An arginine jutted from a helix at the binding site, with an aspartate one turn before it and a glutamate one turn after. It belonged to the target, 50S ribosomal protein L17 from unclassified Candidatus Peregrinibacteria, and faced an antibody Fv. All structures and binding effects described here were computed, and only experiments could confirm them.

Target sequence: MRHRNKVKKLGLRKDHRTALLRNLTTSLILHDKIRTTEARAKVVSARFGRLMNIVQKKEAREAIRMTPKYLSNTDASRKLLEVLKPKYADRQSGFTRITRIGLRDGDKATLVQIELI

Starting Fv: VH: EVQLVESGPALVKPTQTLTLTCSFSGFLIGDFDFSMSWIRQPPGKALEWLALISYHDDTEYITYSSSLKTRLTISKDTSKSQVVLTMTNMDPVDTATYYCARQFHFKTVKLSFLFLWGRGTLVTVSS VL: QPVLTQPPSASGTPGQRVTISCSGSSSNIGSYGVSWYQQVPGTAPKLLIYGNTGRFSGVPDRFSGSKSATSASLAISGLQSEDEADYYCAAGDKSDPDKVVFGGGTKLTVL

Co-folded model of the target and the binder:
């Protein structure tokens, strides 16, 4: 019998959370701004900052190879490397702005807009 | 760092075929996944998009302006880092500055824009 | 005849805010992201705004874009003499997703 309760749902939750965060980061890059919960926006902001610092330090070919690990489609990877990287060449942090919109009706989570500066 | 330079004849006679070359350097990311287009501008008039060549997943995609489709051919010469535009049956109304440009085309979010332009080359069509 | 409609001219004084409109249809601006280009006479166009609102690399904060339905707008705040140029809007088109259609251009004069 499998010990499913003992396996710690962290793996399943981590896989779902990782996919969600990858998709949100992809959407931020493609749309320049997205709306989500404050908790998610803060994590997405940190992920984007980490990703930007990686591509700023890597040679172009290496950066291309690494971006699919963080992003869920190639259009986002192309925009990151060809548009956003040169835009932020003189910047090491602070690539996003988070603005509070209000509360979501259902669960009262704080709703925010995260946008690329 | 990345540069686009148009070259071709400054003067073409009516009915002749125009061949324009866009030489590019300094970008390696797009060797296998890039988009490049041609745009023209008659003197004192608006910009007109002509053609796009792009690569995606080792596949070449080409699109032409519908009004000029029968007169245009675009191709890439990988060995020379060049994109070539050919336009047949030139007429004095085709007198314009011709630009090549890098075009982003994001089908998933319906977005396209021209983020890097060459200097342009003036082509005059006259007897 | 350009597909997108812009006023042929606009003007303002230094420090003023000026807007340039761009009118299209559901097949272009209504469905696709808008970009804006600046062309100083005798030079190639330069990208200012992509995706309705995104500022391209090196573009000052005083340039901003917006879109509502089938119309778009470029705003220039704190107008400066070097902003005197021709301005073009552009978008994709449903007839062919790879295609770019331009506006007729707006000549901005700084008085």
């Amino acid at each position: 019998m499998r010990h499913r309760n003992k396996v710690k749902k962290l793996g399943l939750r981590k896989d779902h959370r990782t996919a969600l965060l990858r998709n949100l980061t992809t959407s931020l890059i493609l749309h320049d701004k997205i709306r989500t919960t404050e908790a998610r926006a803060k994590v997405v902001s940190a992920r984007f900052g980490r990703l930007m610092n990686i591509v700023q330090k890597k040679e172009a070919r290496e950066a291309i190879r690494m971006t699919p690990k963080y992003l869920s489609n190639t259009d986002a990877s192309r925009k990151l490397l060809e548009v956003l990287k040169p835009k932020y060449a003189d910047r090491q942090s602070g690539f996003t702005r988070i603005t509070r919109i209000g509360l979501r009706d259902g669960d009262k989570a704080t709703l925010v807009q995260i946008e690329l500066i | 760092e990345v540069q686009l330079v148009e070259s071709g004849p400054a003067l073409v006679k009516p009915t002749q075929t125009l061949t324009l070359t866009c030489s590019f350097s300094g970008f390696l990311i797009g060797d296998f996944d890039f988009s490049m287009s041609w745009i023209r501008q008659p003197p004192g008039k608006a910009l007109e998009w002509l053609a796009l060549i792009s690569y995606h997943d080792d596949t070449e995609y080409i699109t032409y302006s519908s009004s000029l489709k029968t007169r245009l051919t675009i191709s890439k010469d990988t060995s020379k880092s060049q994109v070539v535009l050919t336009m047949t049956n030139m007429d004095p109304v085709d007198t314009a500055t011709y630009y090549c440009a890098r075009q982003f085309h994001f089908k998933t979010v319906k977005l396209s824009f021209l983020f890097l332009w060459g200097r342009g080359t003036l082509v005059t069509v006259s007897s | 005849q350009p597909v997108l409609t812009q006023p042929p001219s606009a003007s303002g004084t230094p420090g003023q805010r000026v807007t340039i409109s761009c009118s299209g249809s559901s097949s272009n601006i209504g469905s696709y992201g808008v970009s804006w280009y600046q062309q100083v006479p005798g030079t190639a166009p330069k990208l200012l705004i992509y995706g309705n609102t995104g500022r391209f690399s090196g573009v000052p904060d005083r340039f901003s874009g917006s879109k509502s339905a089938t119309s778009a707008s470029l705003a220039i705040s704190g107008l400066q003499s070097e902003d005197e140029a021709d301005y073009y809007c552009a978008a994709g088109d449903k007839s062919d997703p790879d295609k770019v259609v331009f506006g007729g251009g707006t000549k901005l004069t700084v008085l």

Numbering is sequential along each chain. At the outset, the third heavy-chain loop lay against target H31, D75, R78, E82 and V83, while the second light-chain loop and adjoining framework reached target D32, K79, V83, P86 and K87. Each variant was made from, and compared with, the best design so far, called the incumbent.

## Variant 1: Glutamate and serines

Heavy-chain S35E with light-chain G54S and P97S improved predicted binding, and all were carried forward. Where serine had grazed target R78, the longer, negatively charged glutamate formed a salt bridge. Light-chain S54 made a hydrogen bond to target D32, which glycine had scarcely reached, while position 97 made no lasting contact. Either new polar interaction could have contributed.

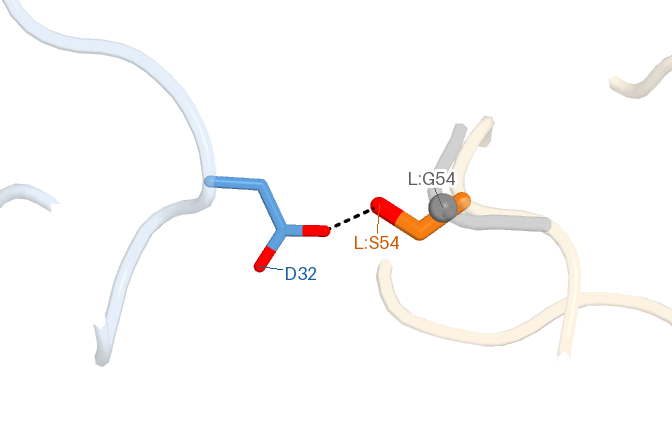
Light-chain G54S beside target D32, with the old side chain in gray, the new one in orange and the target in blue. The close-ups each come from a single predicted structure, whose polar contacts are dashed; a bond that most other predictions lack is treated as absent in the text.

## Variant 2: Acids for aromatics

Combining heavy-chain V109I with light-chain Y50D and F56E greatly reduced predicted binding. Both light-chain rings had rested on target V83, and the tyrosine had also hydrogen-bonded to target D32. No reliable pose emerged, but acids would presumably suit neither a nonpolar valine nor a neighboring aspartate.

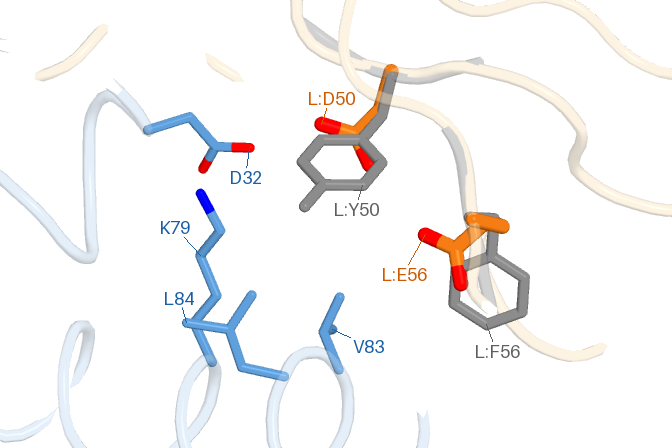
Light-chain Y50D and F56E, laid onto the earlier pose, with target D32, K79, V83 and L84.

## Variant 3: Position 33 in both chains

The variant carrying heavy-chain D33P and light-chain G33S outperformed the incumbent in silico and replaced it. Proline gave up a backbone hydrogen bond to target R78 and only brushed T74 and R78; the light-chain position stayed out of steady contact. Elsewhere, heavy-chain F106 gained packing on target L30 while other packing was lost. These contacts did not clearly explain the gain.

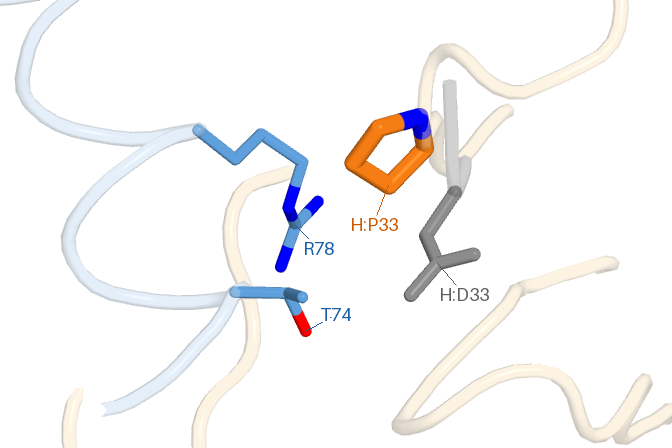
Heavy-chain D33P with target T74 and R78.

## Variant 4: A hydroxyl and a shifted branch

Heavy-chain F106Y and L111I were together computed to be favorable, and both were kept. Tyrosine preserved the ring's packing on target L30 and D75 and added a hydrogen bond to N73. That bond may have outweighed the losses: heavy-chain position 111 left target K79, and light-chain Y50 no longer hydrogen-bonded to target D32.

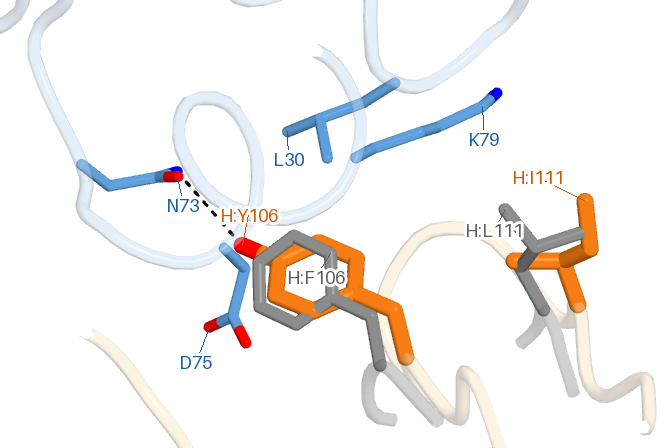
Heavy-chain F106Y and L111I with target L30, N73, D75 and K79.

## Variant 5: Arginine and leucine

With heavy-chain F104R and F113L, predicted affinity decreased sharply. The ring at 104 had lain across target D75, R78 and K79. Arginine reached target E82 for a salt bridge but brought positive charge close to R78, while leucine lost the contact with V83. Repulsion and lost packing probably cost more than the new pairing returned.

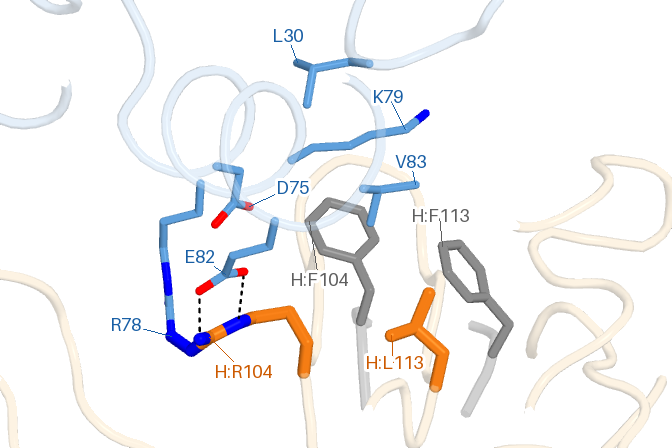
Heavy-chain F104R and F113L with target D75, R78, K79, E82 and V83.

## Variant 6: Tyrosine and proline

Heavy-chain F32Y plus light-chain S57P underperformed by a wide margin in silico. Tyrosine kept the ring's contacts with target I64, R78, L81 and E82. Proline, which cannot donate a hydrogen bond, lost serine's bond to the backbone of target P86, and light-chain R55 lost its backbone bond to target K87. This suggested a disturbed light-chain loop, without clearing the tyrosine.

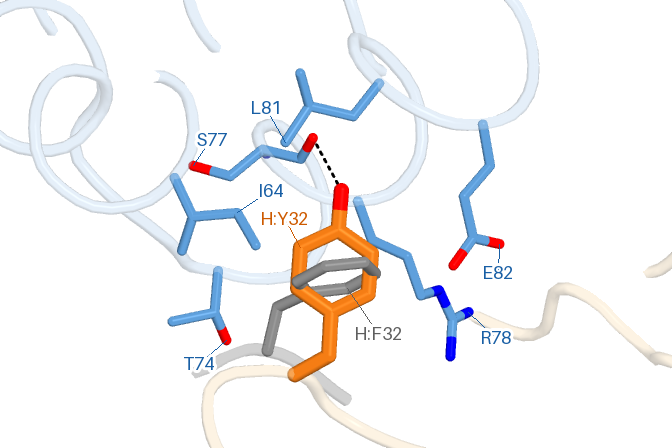
Heavy-chain F32Y with target I64, R78, L81 and E82.

## Variant 7: Redistributing rings

Predicted binding was reduced by heavy-chain F27I, R102F and Y106T. Isoleucine lost the packing on target A60 and I64, and phenylalanine could not replace arginine's salt bridge to E82. Threonine hydrogen-bonded to target D75 but relinquished L30 and N73. The pose also shifted, making blame hard to assign.

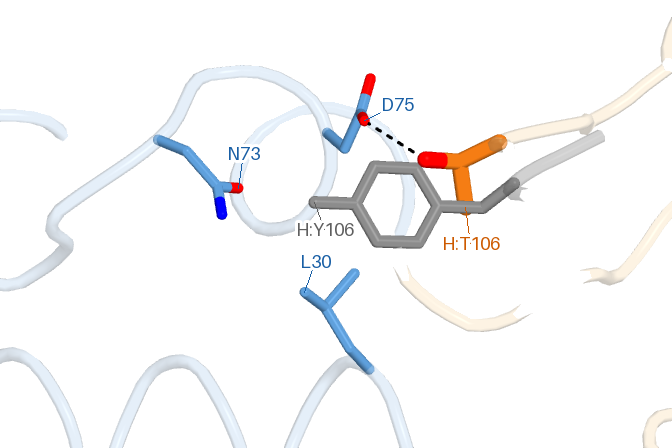
Heavy-chain Y106T with target L30, N73 and D75.

## Variant 8: Adjacent rings and a lysine

Heavy-chain F104Y and H105F with light-chain Y50K were computed to be highly unfavorable. In the incumbent, heavy-chain F104 had covered target D75, R78 and K79, and light-chain Y50 had met target V83. The variant could not be placed with confidence. A lysine near the target's own lysines, or a hydroxyl crowded against the helix, might have been responsible.

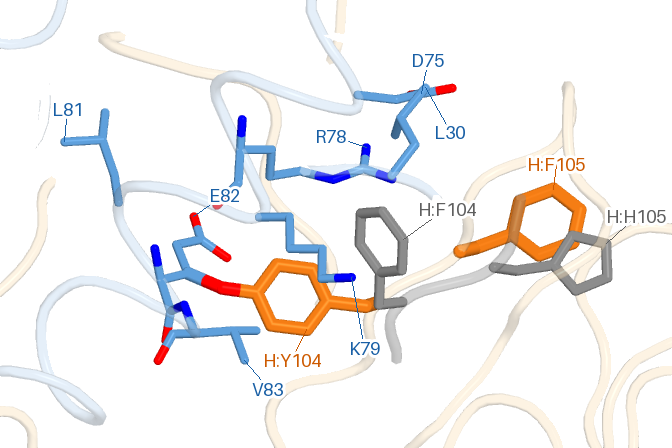
Heavy-chain F104Y and H105F with target D75, R78, K79 and E82.

## Variant 9: Shorter partners for the charges

Predicted affinity decreased steeply with heavy-chain E35D and R102H. Aspartate retained the salt bridge to target R78 but not glutamate's packing against it. Histidine, shorter than arginine and usually neutral, lost the bridge to target E82. Reach may therefore have mattered alongside charge.

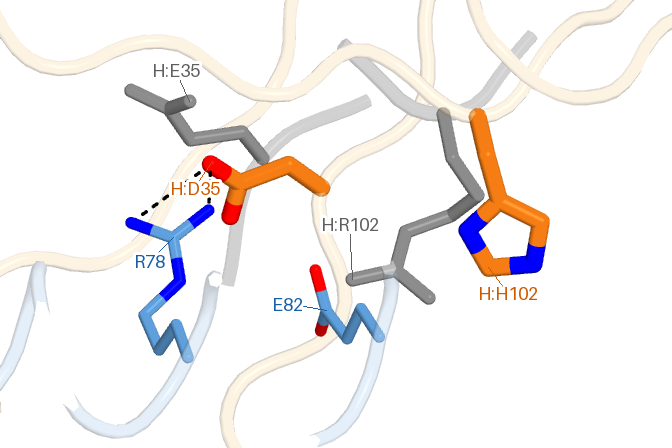
Heavy-chain E35D and R102H with target R78 and E82.

## Variant 10: Small branched side chains

Heavy-chain F32T and F113V greatly reduced predicted binding. The first ring had spanned target I64, R78, L81 and E82, and the second had leaned on V83. No dependable pose remained to inspect, but the smaller replacements probably could not fill the same space.

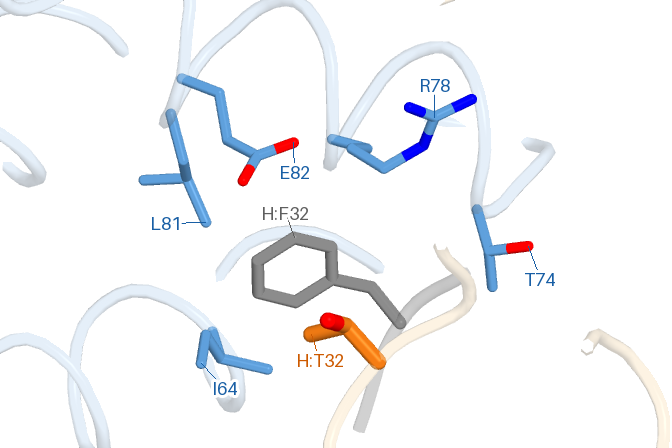
Heavy-chain F32T, laid onto the earlier pose, with target I64, R78, L81 and E82.

## Variant 11: Around the target's valine

Pairing heavy-chain F113L with light-chain Y50K was computed to be strongly unfavorable. Both swaps removed rings that had touched target V83, and no convincing bound arrangement was found. Each had already appeared in a variant that underperformed, consistent with a preference for aromatic cover here, although neither was tested alone.

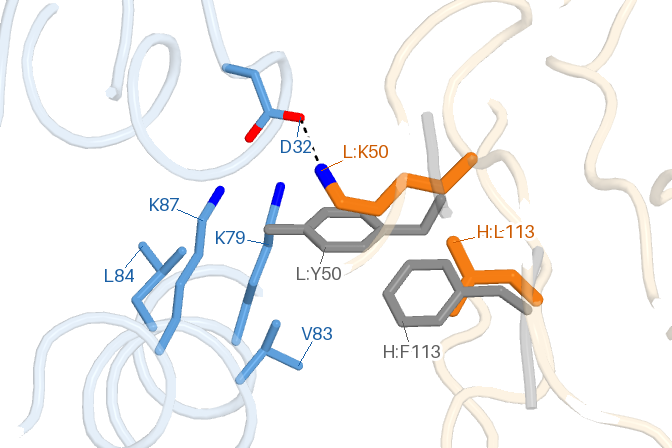
Light-chain Y50K and heavy-chain F113L with target D32, K79, V83 and K87.

## Variant 12: Moving a negative charge

The variant with heavy-chain P33E and E35Q underperformed severely in silico. Neutral glutamine still packed against target R78 but offered a hydrogen bond in place of the salt bridge. The new glutamate merely skimmed target T74 and R78, where proline had by then settled, so the relocated charge apparently did not compensate. Heavy-chain F32 also lost much of its packing.

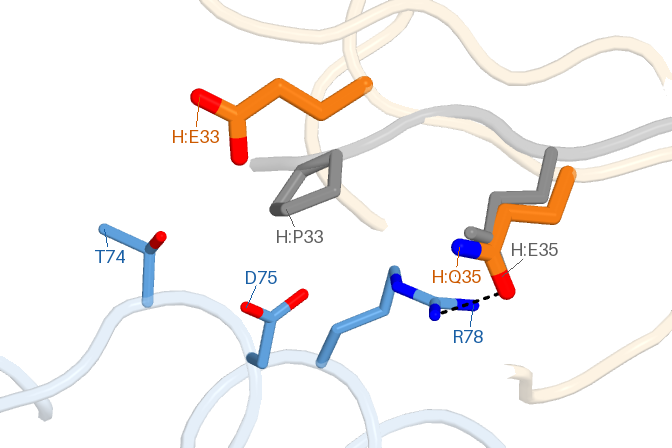
Heavy-chain P33E and E35Q with target T74, D75 and R78.

## Variant 13: Around the target's arginine

Heavy-chain P33D, E35N and F104L decreased predicted affinity. Aspartate sat near the like charge of target E82, asparagine hardly reached R78, and leucine held only K79 of the ring's former partners. All three positions thus loosened their contact with the target's arginine, a plausible reason for the decline.

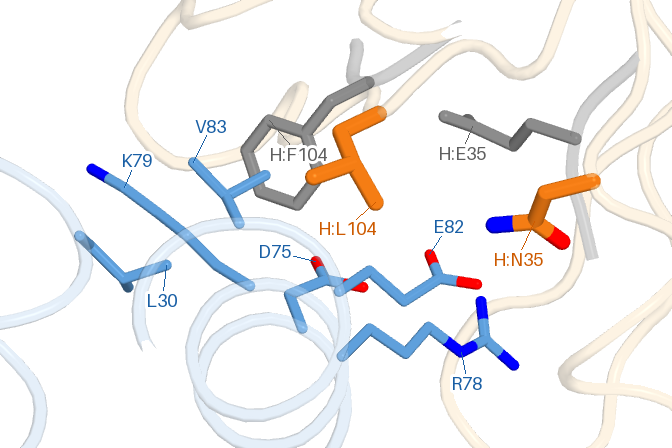
Heavy-chain F104L and E35N with target D75, R78, K79 and E82.

## Variant 14: Phenylalanine and glutamine

Predicted binding was improved by heavy-chain H105F and light-chain S57Q, which gave a new incumbent. Phenylalanine only grazed target D75 and R78, much as histidine had grazed R78. Glutamine kept the packing on target P86 and K87 but lost serine's hydrogen bond. The contacts offered no evident reason for the improvement.

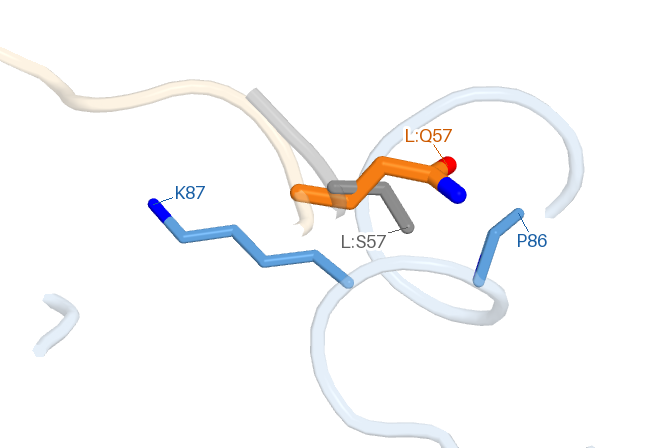
Light-chain S57Q with target P86 and K87.

## Variant 15: Light-chain hydroxyls

Light-chain F56Y and K94S left predicted binding essentially unchanged, and the incumbent stayed. Tyrosine rested on target V83 as phenylalanine had, suggesting that either ring would serve. Position 94 had no steady contact before or after. Light-chain S54 lost its hydrogen bond to target D32 without an apparent net cost.

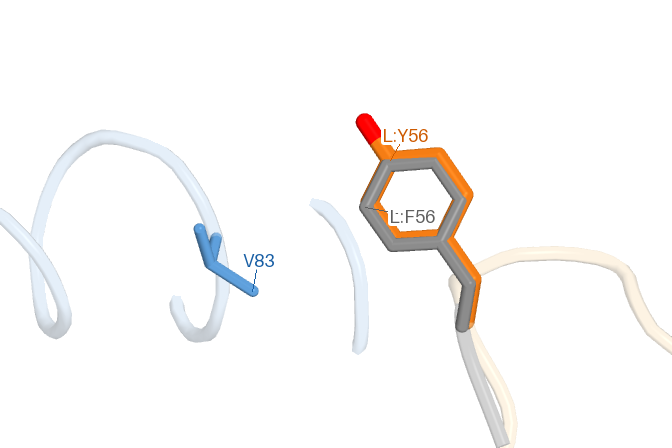
Light-chain F56Y with target V83.

## Variant 16: Leucine, proline and threonine

With heavy-chain F115L and light-chain Y50P and S54T, predicted affinity decreased drastically. The phenylalanine had covered target E82 and V83, the tyrosine had adjoined V83, and the serine had bonded to D32. Without a trustworthy pose the cause remained uncertain; lost aromatic packing and a framework strained by proline were both plausible.

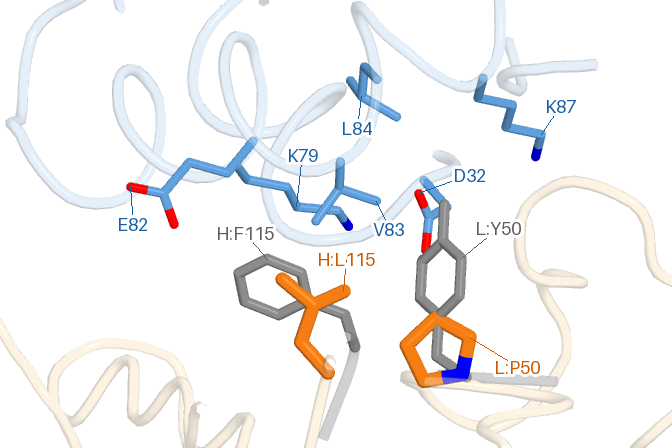
Heavy-chain F115L and light-chain Y50P with target D32, K79, E82 and V83.

## Variant 17: Hydroxyls on both chains

Heavy-chain E60T with light-chain F56Y and Q57S performed about the same as the incumbent in silico and was not adopted. Heavy-chain position 60 made no lasting contact, and tyrosine again preserved the packing on target V83. Serine recovered its hydrogen bond to the backbone of target P86 while giving up packing there, perhaps an even exchange.

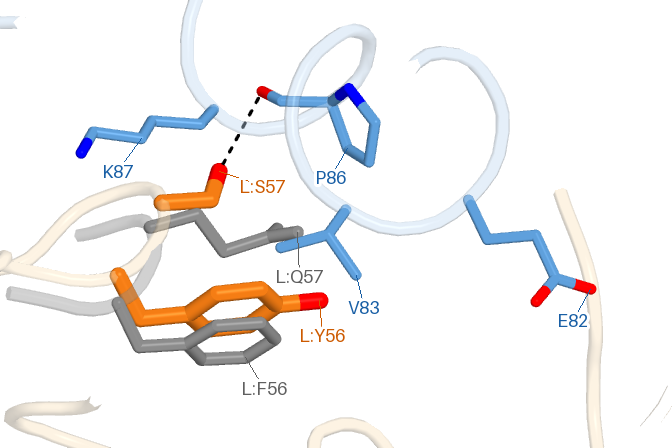
Light-chain Q57S and F56Y with target E82, V83, P86 and K87.

## The resulting design

Variant 14 was the best overall and far outperformed the starting Fv in silico, with a moderately confident predicted interface. It carried heavy-chain D33P, S35E, H105F, F106Y and L111I, and light-chain G33S, G54S, S57Q and P97S.

Final Fv: VH: EVQLVESGPALVKPTQTLTLTCSFSGFLIGDFPFEMSWIRQPPGKALEWLALISYHDDTEYITYSSSLKTRLTISKDTSKSQVVLTMTNMDPVDTATYYCARQFFYKTVKISFLFLWGRGTLVTVSS VL: QPVLTQPPSASGTPGQRVTISCSGSSSNIGSYSVSWYQQVPGTAPKLLIYGNTSRFQGVPDRFSGSKSATSASLAISGLQSEDEADYYCAAGDKSDSDKVVFGGGTKLTVL

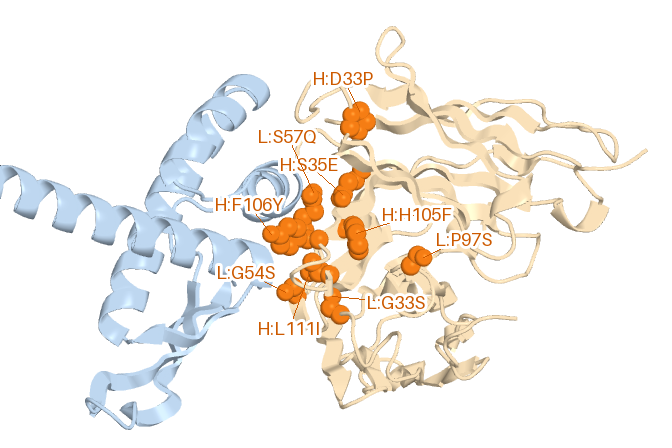
The final complex, with the target in pale blue, the binder in pale orange and side chains that differ from the start as orange spheres.

## What the site favored

The predictions favored long, oppositely charged partners for the target's helix: heavy-chain E35 for target R78, and heavy-chain R102 for target E82. Around these pairs they favored aromatic rings. Heavy-chain F32 and F104 lay along that helix, heavy-chain F27 met target A60 and I64, and heavy-chain Y106 combined packing with a hydrogen bond to target N73. Heavy-chain F113 and F115 joined light-chain Y50 and F56 around target V83.

The second light-chain loop allowed some latitude, with serine at 54 facing target D32, phenylalanine or tyrosine at 56, and serine or glutamine at 57. Because swaps always came in groups, preferences at single positions remained inferences. Together, the predictions argued against shortening or neutralizing the salt-bridge partners, placing like charges beside target R78 or E82, putting proline at light-chain 50 or 57, and exchanging the rings around target V83 for smaller or charged side chains.